# A two-helix minibinder against BLOC-1 subunit 1

The starting design is a 63-residue minibinder that lays two helices along a largely helical stretch of its target, biogenesis of lysosome-related organelles complex 1 subunit 1 from Mucorineae. All structures and outcomes here are computed, and none is measured.

Target sequence: MSDLTLLLKNHNQKKAEIKRNNEQIRKNAVQATNELTDSITDYVNEEVSDIFVKQKELEQQSKRLANQVTKYINQTQQWLSLVDNFNHSLKELGDVKNWAQIMEHDMKTVMTTLEFVHQGKNSNIAS

Starting design: SEEARRILRRLRRWRARLERLVEEKAEEAERDGSPESEREFRIAVVLANSMDRFIDLAEELLS

The predicted pose of the binder on its target:
């Protein structure tokens, strides 16, 4: 009888110890999960913040580019108008040999070179 | 920027040619006094002024 009572007492003590240990393991697992979740959240928030900052920078660069393109278009239109008016005045004068043909060629060559230089500026900005 | 210097040199050479043309047409207008010679002088001045505007616009584009 006393040997059976002692065996039952030992079984119940071991069962209670296992239950306490399992509860501690569960608490430790919850703590580790919370720490991991916080770390992942902080990482994701940093990456989203970086993307948002880069998006704002891209929008500002896009606005600057649009303004530069508009200015370039206006200046190009002014240049073409000047070429047309200059050619008309040369033809009215009449006694300036082939200046109209040479001048038109030279001005178009200058325009092409200016376009090439302007593209280089835009490429440097884009990169 | 070497292309920029070449562009401005070419435009300034044309400006110099047009200044000489203005001087020639001014002298002809003083000698002749005809309405036609005075018209030619005014056209030469318009051409020279137009070249100044070409140079100004080129400088803006190259800046």

The binder's first helix runs from Thr113 of the target, past Asp106 and Trp99, to Asp95 in a loop. Its second returns along the target's Leu93, Phe86, Trp79 and Tyr72. Each candidate below carries one or more substitutions and is compared with its parent, the best design so far.

## The target's loop and aromatic patch

What does a charge reversal in the second helix, Glu40→Lys, do? It is predicted to be beneficial. The glutamate rests on the target's Leu93 but lies near Asp95, a like charge. Lysine keeps the Leu93 contact and forms a salt bridge with Asp95, so relief of repulsion is a likely reason for the gain. This candidate becomes the parent.

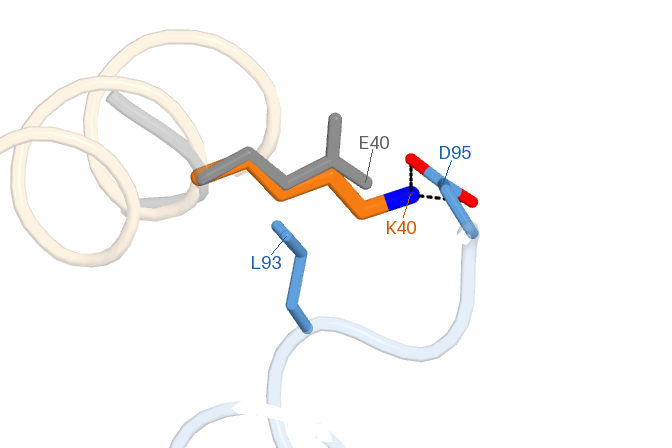
Glu40→Lys beside Leu93 and Asp95, with the old side chain gray, the new one orange and target residues blue, as in all the close-ups. Here and below, any dashes link polar atoms that lie close in one sampled model; the text counts only contacts that most of the models share.

How does Leu18→Glu fare in the first helix? The prediction is strongly deleterious. Leucine lies against the target's Phe86 and Trp99, and with glutamate the binder has no reliable placement. Burying a carboxylate among aromatic rings probably costs too much lost hydration.

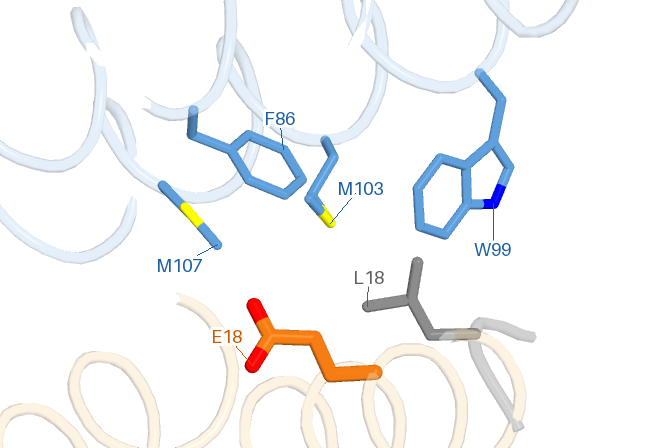
Leu18→Glu with the target's Phe86, Trp99, Met103 and Met107.

What comes of pairing Glu3→Ala with Phe54→Met? Together they are predicted to be beneficial, and both are carried forward. Position 3 only grazes the target's Thr113 and Val117 in either form. Methionine keeps the phenylalanine's contacts with Leu82, Val83 and Phe86 but gives up Trp79, Met103 and Met107. Elsewhere, the binder's Leu62 reaches Val117 and its Ser50 leaves Phe86. These contacts do not explain the gain, and neither substitution can claim it alone.

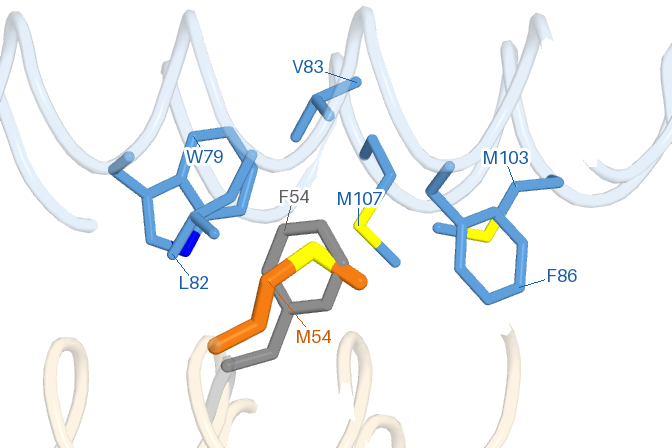
Phe54→Met among the target's Trp79, Leu82, Val83, Phe86, Met103 and Met107.

## Charged positions along the binder

Does Asp52→Asn, in the second helix, matter? It is predicted to be neutral, so the parent stays. Neither side chain touches the target consistently. The binder loses a salt bridge from its Arg39 to Glu92 and the contact from its Leu62 to Val117, apparently at little cost.

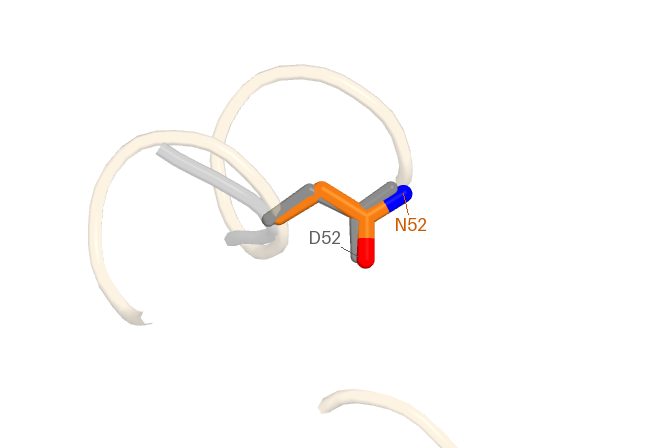
Asp52→Asn, with no target residue near enough to be drawn.

What if Lys40→Arg and Glu60→Asp are made together, each preserving its charge? The predicted effect is neutral, and neither is kept. Arginine stays on the target's Leu93 without bridging to Asp95, while the shorter aspartate loses the glutamate's hydrogen bond to Gln75. This suggests that avoiding a negative charge at position 40 matters more than making one particular salt bridge.

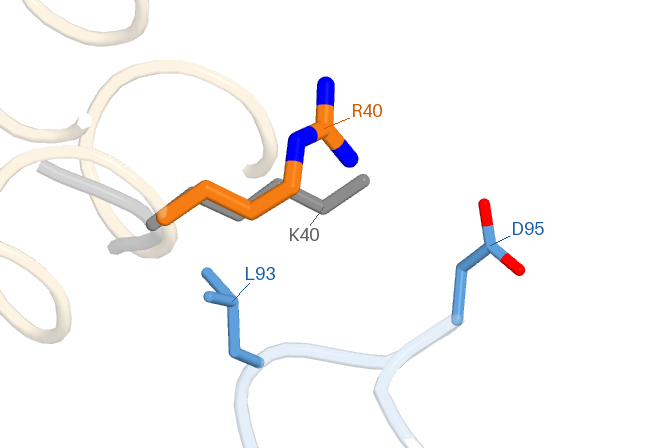
Lys40→Arg next to the target's Leu93 and Asp95.

And Arg10→Trp, in the first helix? This substitution is predicted to be deleterious. Arginine lies against the target's Asp106 and pairs with its charge, whereas tryptophan settles on Thr109 and Val110. The new packing seems a poor exchange for the salt bridge.

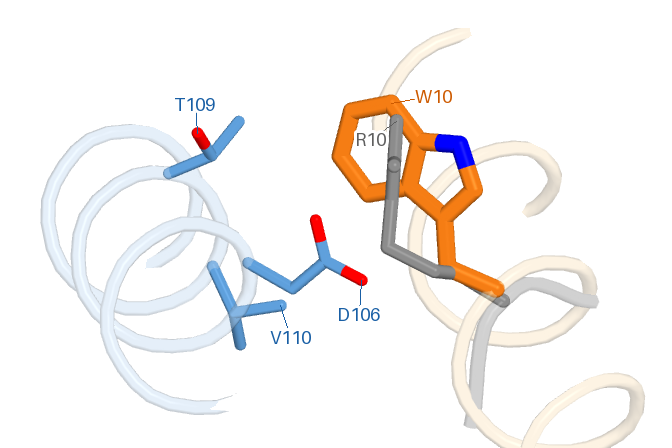
Arg10→Trp with the target's Asp106, Thr109 and Val110.

## The binder's C-terminal end and first helix

What happens with Leu61→Met, near the end of the chain? It is predicted to be beneficial, giving a new parent. Methionine keeps the leucine's contacts with the target's Tyr72, Gln75 and Leu114, and the residue adds a backbone hydrogen bond to Lys121. The flexible, unbranched side chain may let the helix end settle where that bond can form.

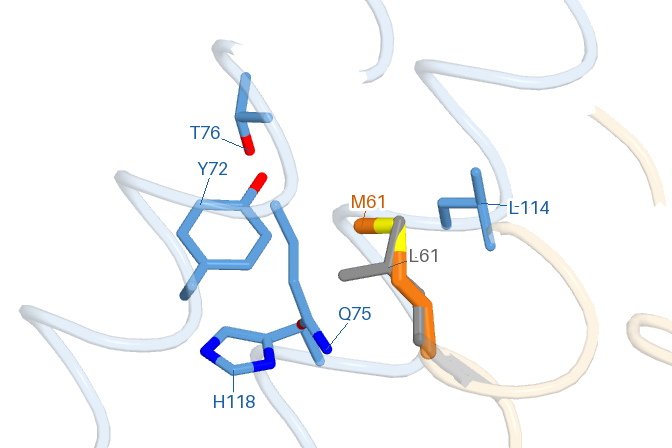
Leu61→Met amid the target's Tyr72, Gln75, Thr76, Leu114 and His118.

How does the design respond to Arg17→Gly? The predicted effect is severely deleterious. Arginine lies against the target's Trp99, which glycine scarcely reaches. The binder's Leu21 also loses Trp99, its Met54 loses Met103, and the Arg39 bridge to Glu92 disappears. Glycine probably both uncovers the ring and loosens the helix.

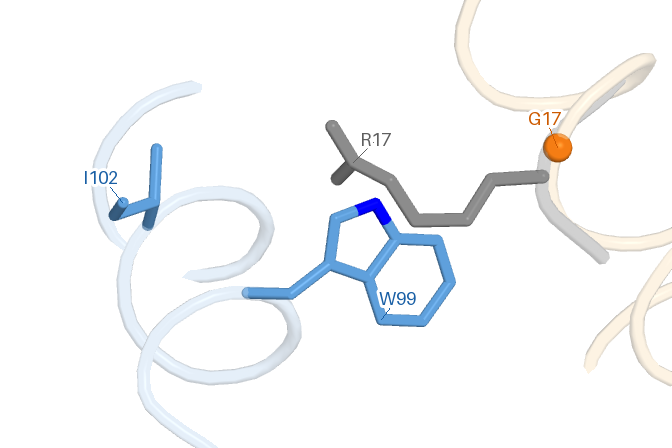
Arg17→Gly near the target's Trp99 and Ile102.

## The nonpolar face of the two helices

What do Ile7→Ala, Leu21→Arg and Leu47→Tyr do in combination? They are predicted to be highly deleterious, and no dependable pose emerges. In the parent, Ile7 touches the target's Thr113 and Leu114, Leu21 touches Trp99, and Leu47 fits against Phe86, Ser89 and Leu90. A charge at 21 or a bulky ring at 47 could disrupt this packing, but the causes cannot be separated.

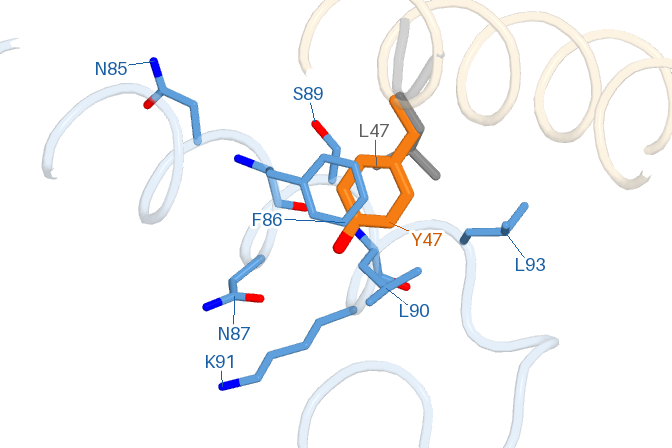
Leu47→Tyr, with the candidate overlaid on the parent's pose, near target residues including Phe86, Ser89, Leu90 and Leu93.

What about exchanging residue types with Leu11→Arg and Arg39→Leu? This pair is predicted to be strongly deleterious, leaving the binder's position uncertain. Leu11 normally sits against the target's Trp79 and Met107, and Arg39 bridges to Glu92. Since that bridge also vanishes in the neutral Asp52→Asn candidate, a charge in the nonpolar site at 11 is the likelier cause.

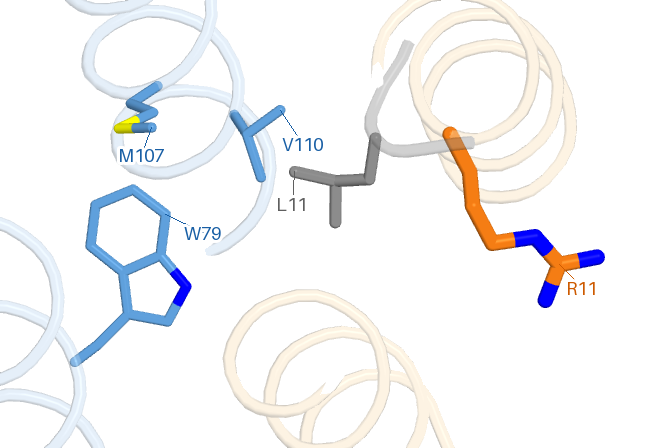
The site of Leu11→Arg, with the target's Trp79, Met107 and Val110.

How do Leu11→Phe, Leu18→Val and Leu57→Phe fare, all of them staying hydrophobic? The prediction is deleterious by a wide margin. Phe11 has no stable contact where leucine met the target's Trp79 and Met107. Val18 keeps Phe86, and Phe57 adds Leu82 to Gln75, Gln78 and Trp79. Among other shifts, the binder's Trp14 loses Trp99 and its Arg53 loses Leu82. Shape appears to matter as well as hydrophobicity, though no single substitution is isolated.

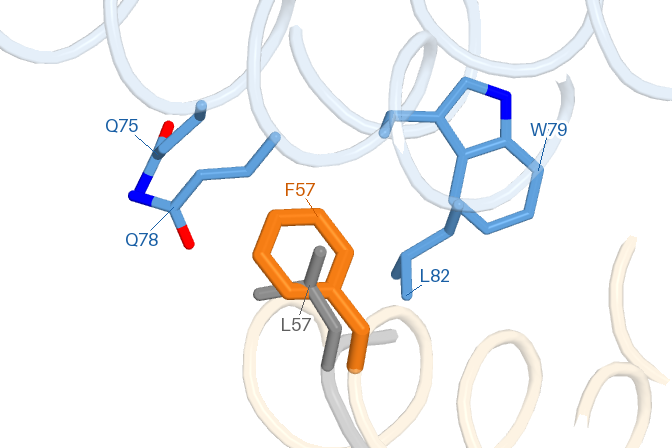
Leu57→Phe against the target's Gln75, Gln78, Trp79 and Leu82.

What follows from two shorter side chains, Arg10→Asp and Leu11→Val? The candidate is predicted to be deleterious. Position 10 loses its salt bridge to the target's Asp106, position 11 loses Trp79 and Met107, and neither finds a steady replacement. Aspartate may be repelled by Asp106, and valine may be too short to reach; either could account for the decline.

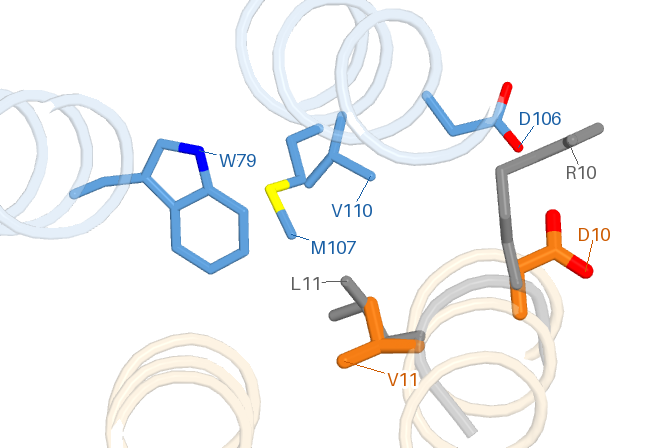
Arg10→Asp and Leu11→Val with the target's Trp79, Asp106, Met107 and Val110.

Does the isomer swap Leu18→Ile make a difference? It comes out as neutral in the prediction, and leucine is retained. Both side chains rest on the target's Phe86. Set beside the glutamate result, this suggests that the site needs nonpolar bulk but allows some freedom in branching.

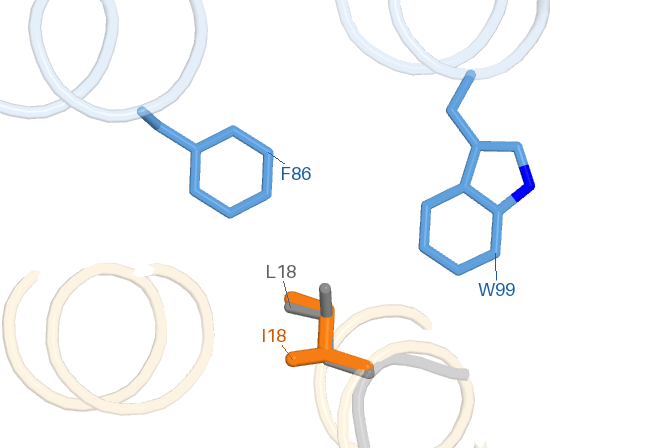
Leu18→Ile beside the target's Phe86 and Trp99.

## Around Trp99, Phe86 and the helix edges

What does the charge reversal Arg17→Glu bring? It is predicted to be deleterious, though less so than glycine. Glutamate fails to hold the target's Trp99, and although the binder's Leu18 picks up that ring, its Leu11 loses Met107 and its Met54 loses Met103. Arginine's length and positive charge probably suit the aromatic face, while glutamate at least supports a helix better than glycine does.

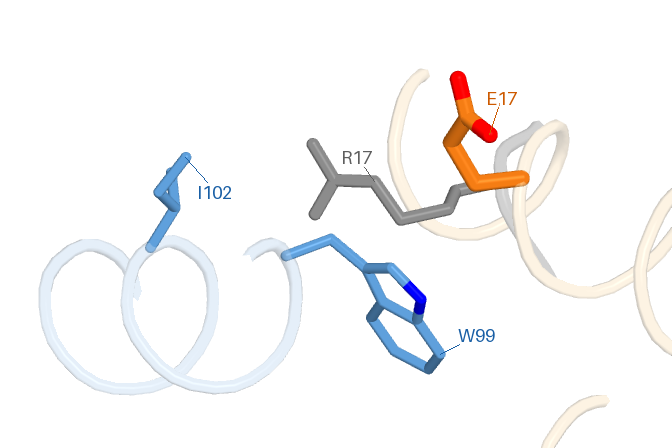
Arg17→Glu near the target's Trp99 and Ile102.

What if the original residue returns, through Met54→Phe? A neutral effect is predicted, so methionine stays. In this parent it touches the target's Trp79, Leu82, Val83, Met103 and Met107; phenylalanine trades Met103 for Phe86. Either large hydrophobe seems to serve, which cautions against crediting methionine for the earlier gain.

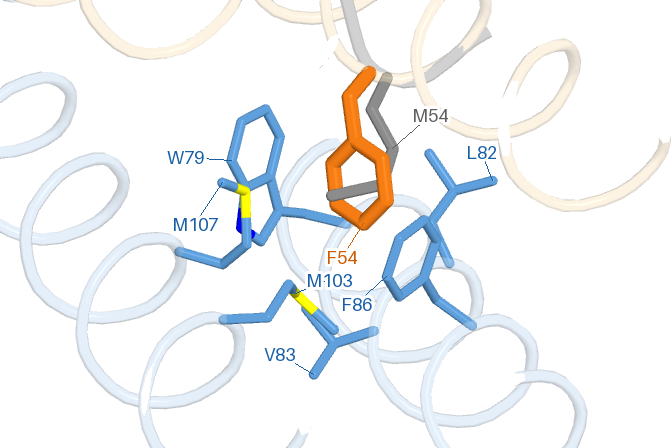
Met54→Phe among the target's Trp79, Leu82, Val83, Phe86, Met103 and Met107.

How do Ile7→Ala, Val45→Ile and Ser50→Leu perform together? The set is predicted to be beneficial and is carried forward. Ala7 keeps the target's Thr113 and exchanges Leu114 for Val110, while position 45 makes no steady contact in either form. Where serine only brushed Leu82 and Phe86, Leu50 lies against Asn85 and Phe86. The binder's Trp14 also gains Phe86 and Asp106, and its Leu11 gains Val110, though contacts with Met103 and Glu92 are lost. Fuller coverage of Phe86 is a plausible explanation, but the three substitutions share the credit.

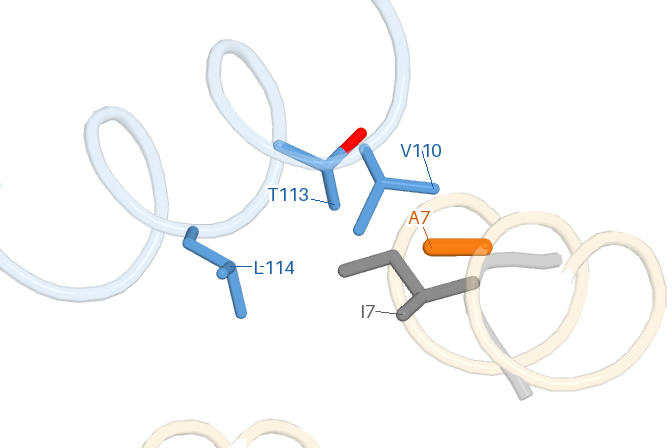
Ile7→Ala with the target's Val110, Thr113 and Leu114.

## The whole interface

That candidate is the best overall, with a confidently modelled interface and predicted binding far better than the start's. It carries Glu3→Ala, Ile7→Ala, Glu40→Lys, Val45→Ile, Ser50→Leu, Phe54→Met and Leu61→Met.

Final design: SEAARRALRRLRRWRARLERLVEEKAEEAERDGSPESERKFRIAIVLANLMDRMIDLAEEMLS

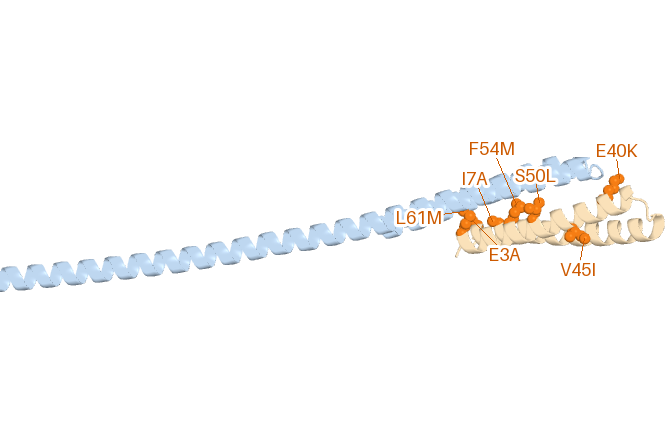
The final complex, with the target pale blue, the binder pale orange and side chains that differ from the start shown as orange spheres.

What, then, does this target want? The predictions favor a continuous nonpolar face over its Trp79, Phe86, Trp99 and Met107. The binder supplies this with leucine at 11, leucine or isoleucine at 18, and methionine or phenylalanine at 54, supported by Trp14, Leu21, Leu47, Leu50 and Leu57, none of which is tested alone. Methionine is preferred to leucine at 61.

Around that face, the predictions favor arginine at 10 for the target's Asp106, arginine at 17 for Trp99, and a positive residue at 40 near Asp95. They weigh against acidic residues at 17, 18 and 40, glycine at 17 and tryptophan at 10. Every candidate that replaces Leu11 is also predicted to bind less well, although each carries other substitutions too.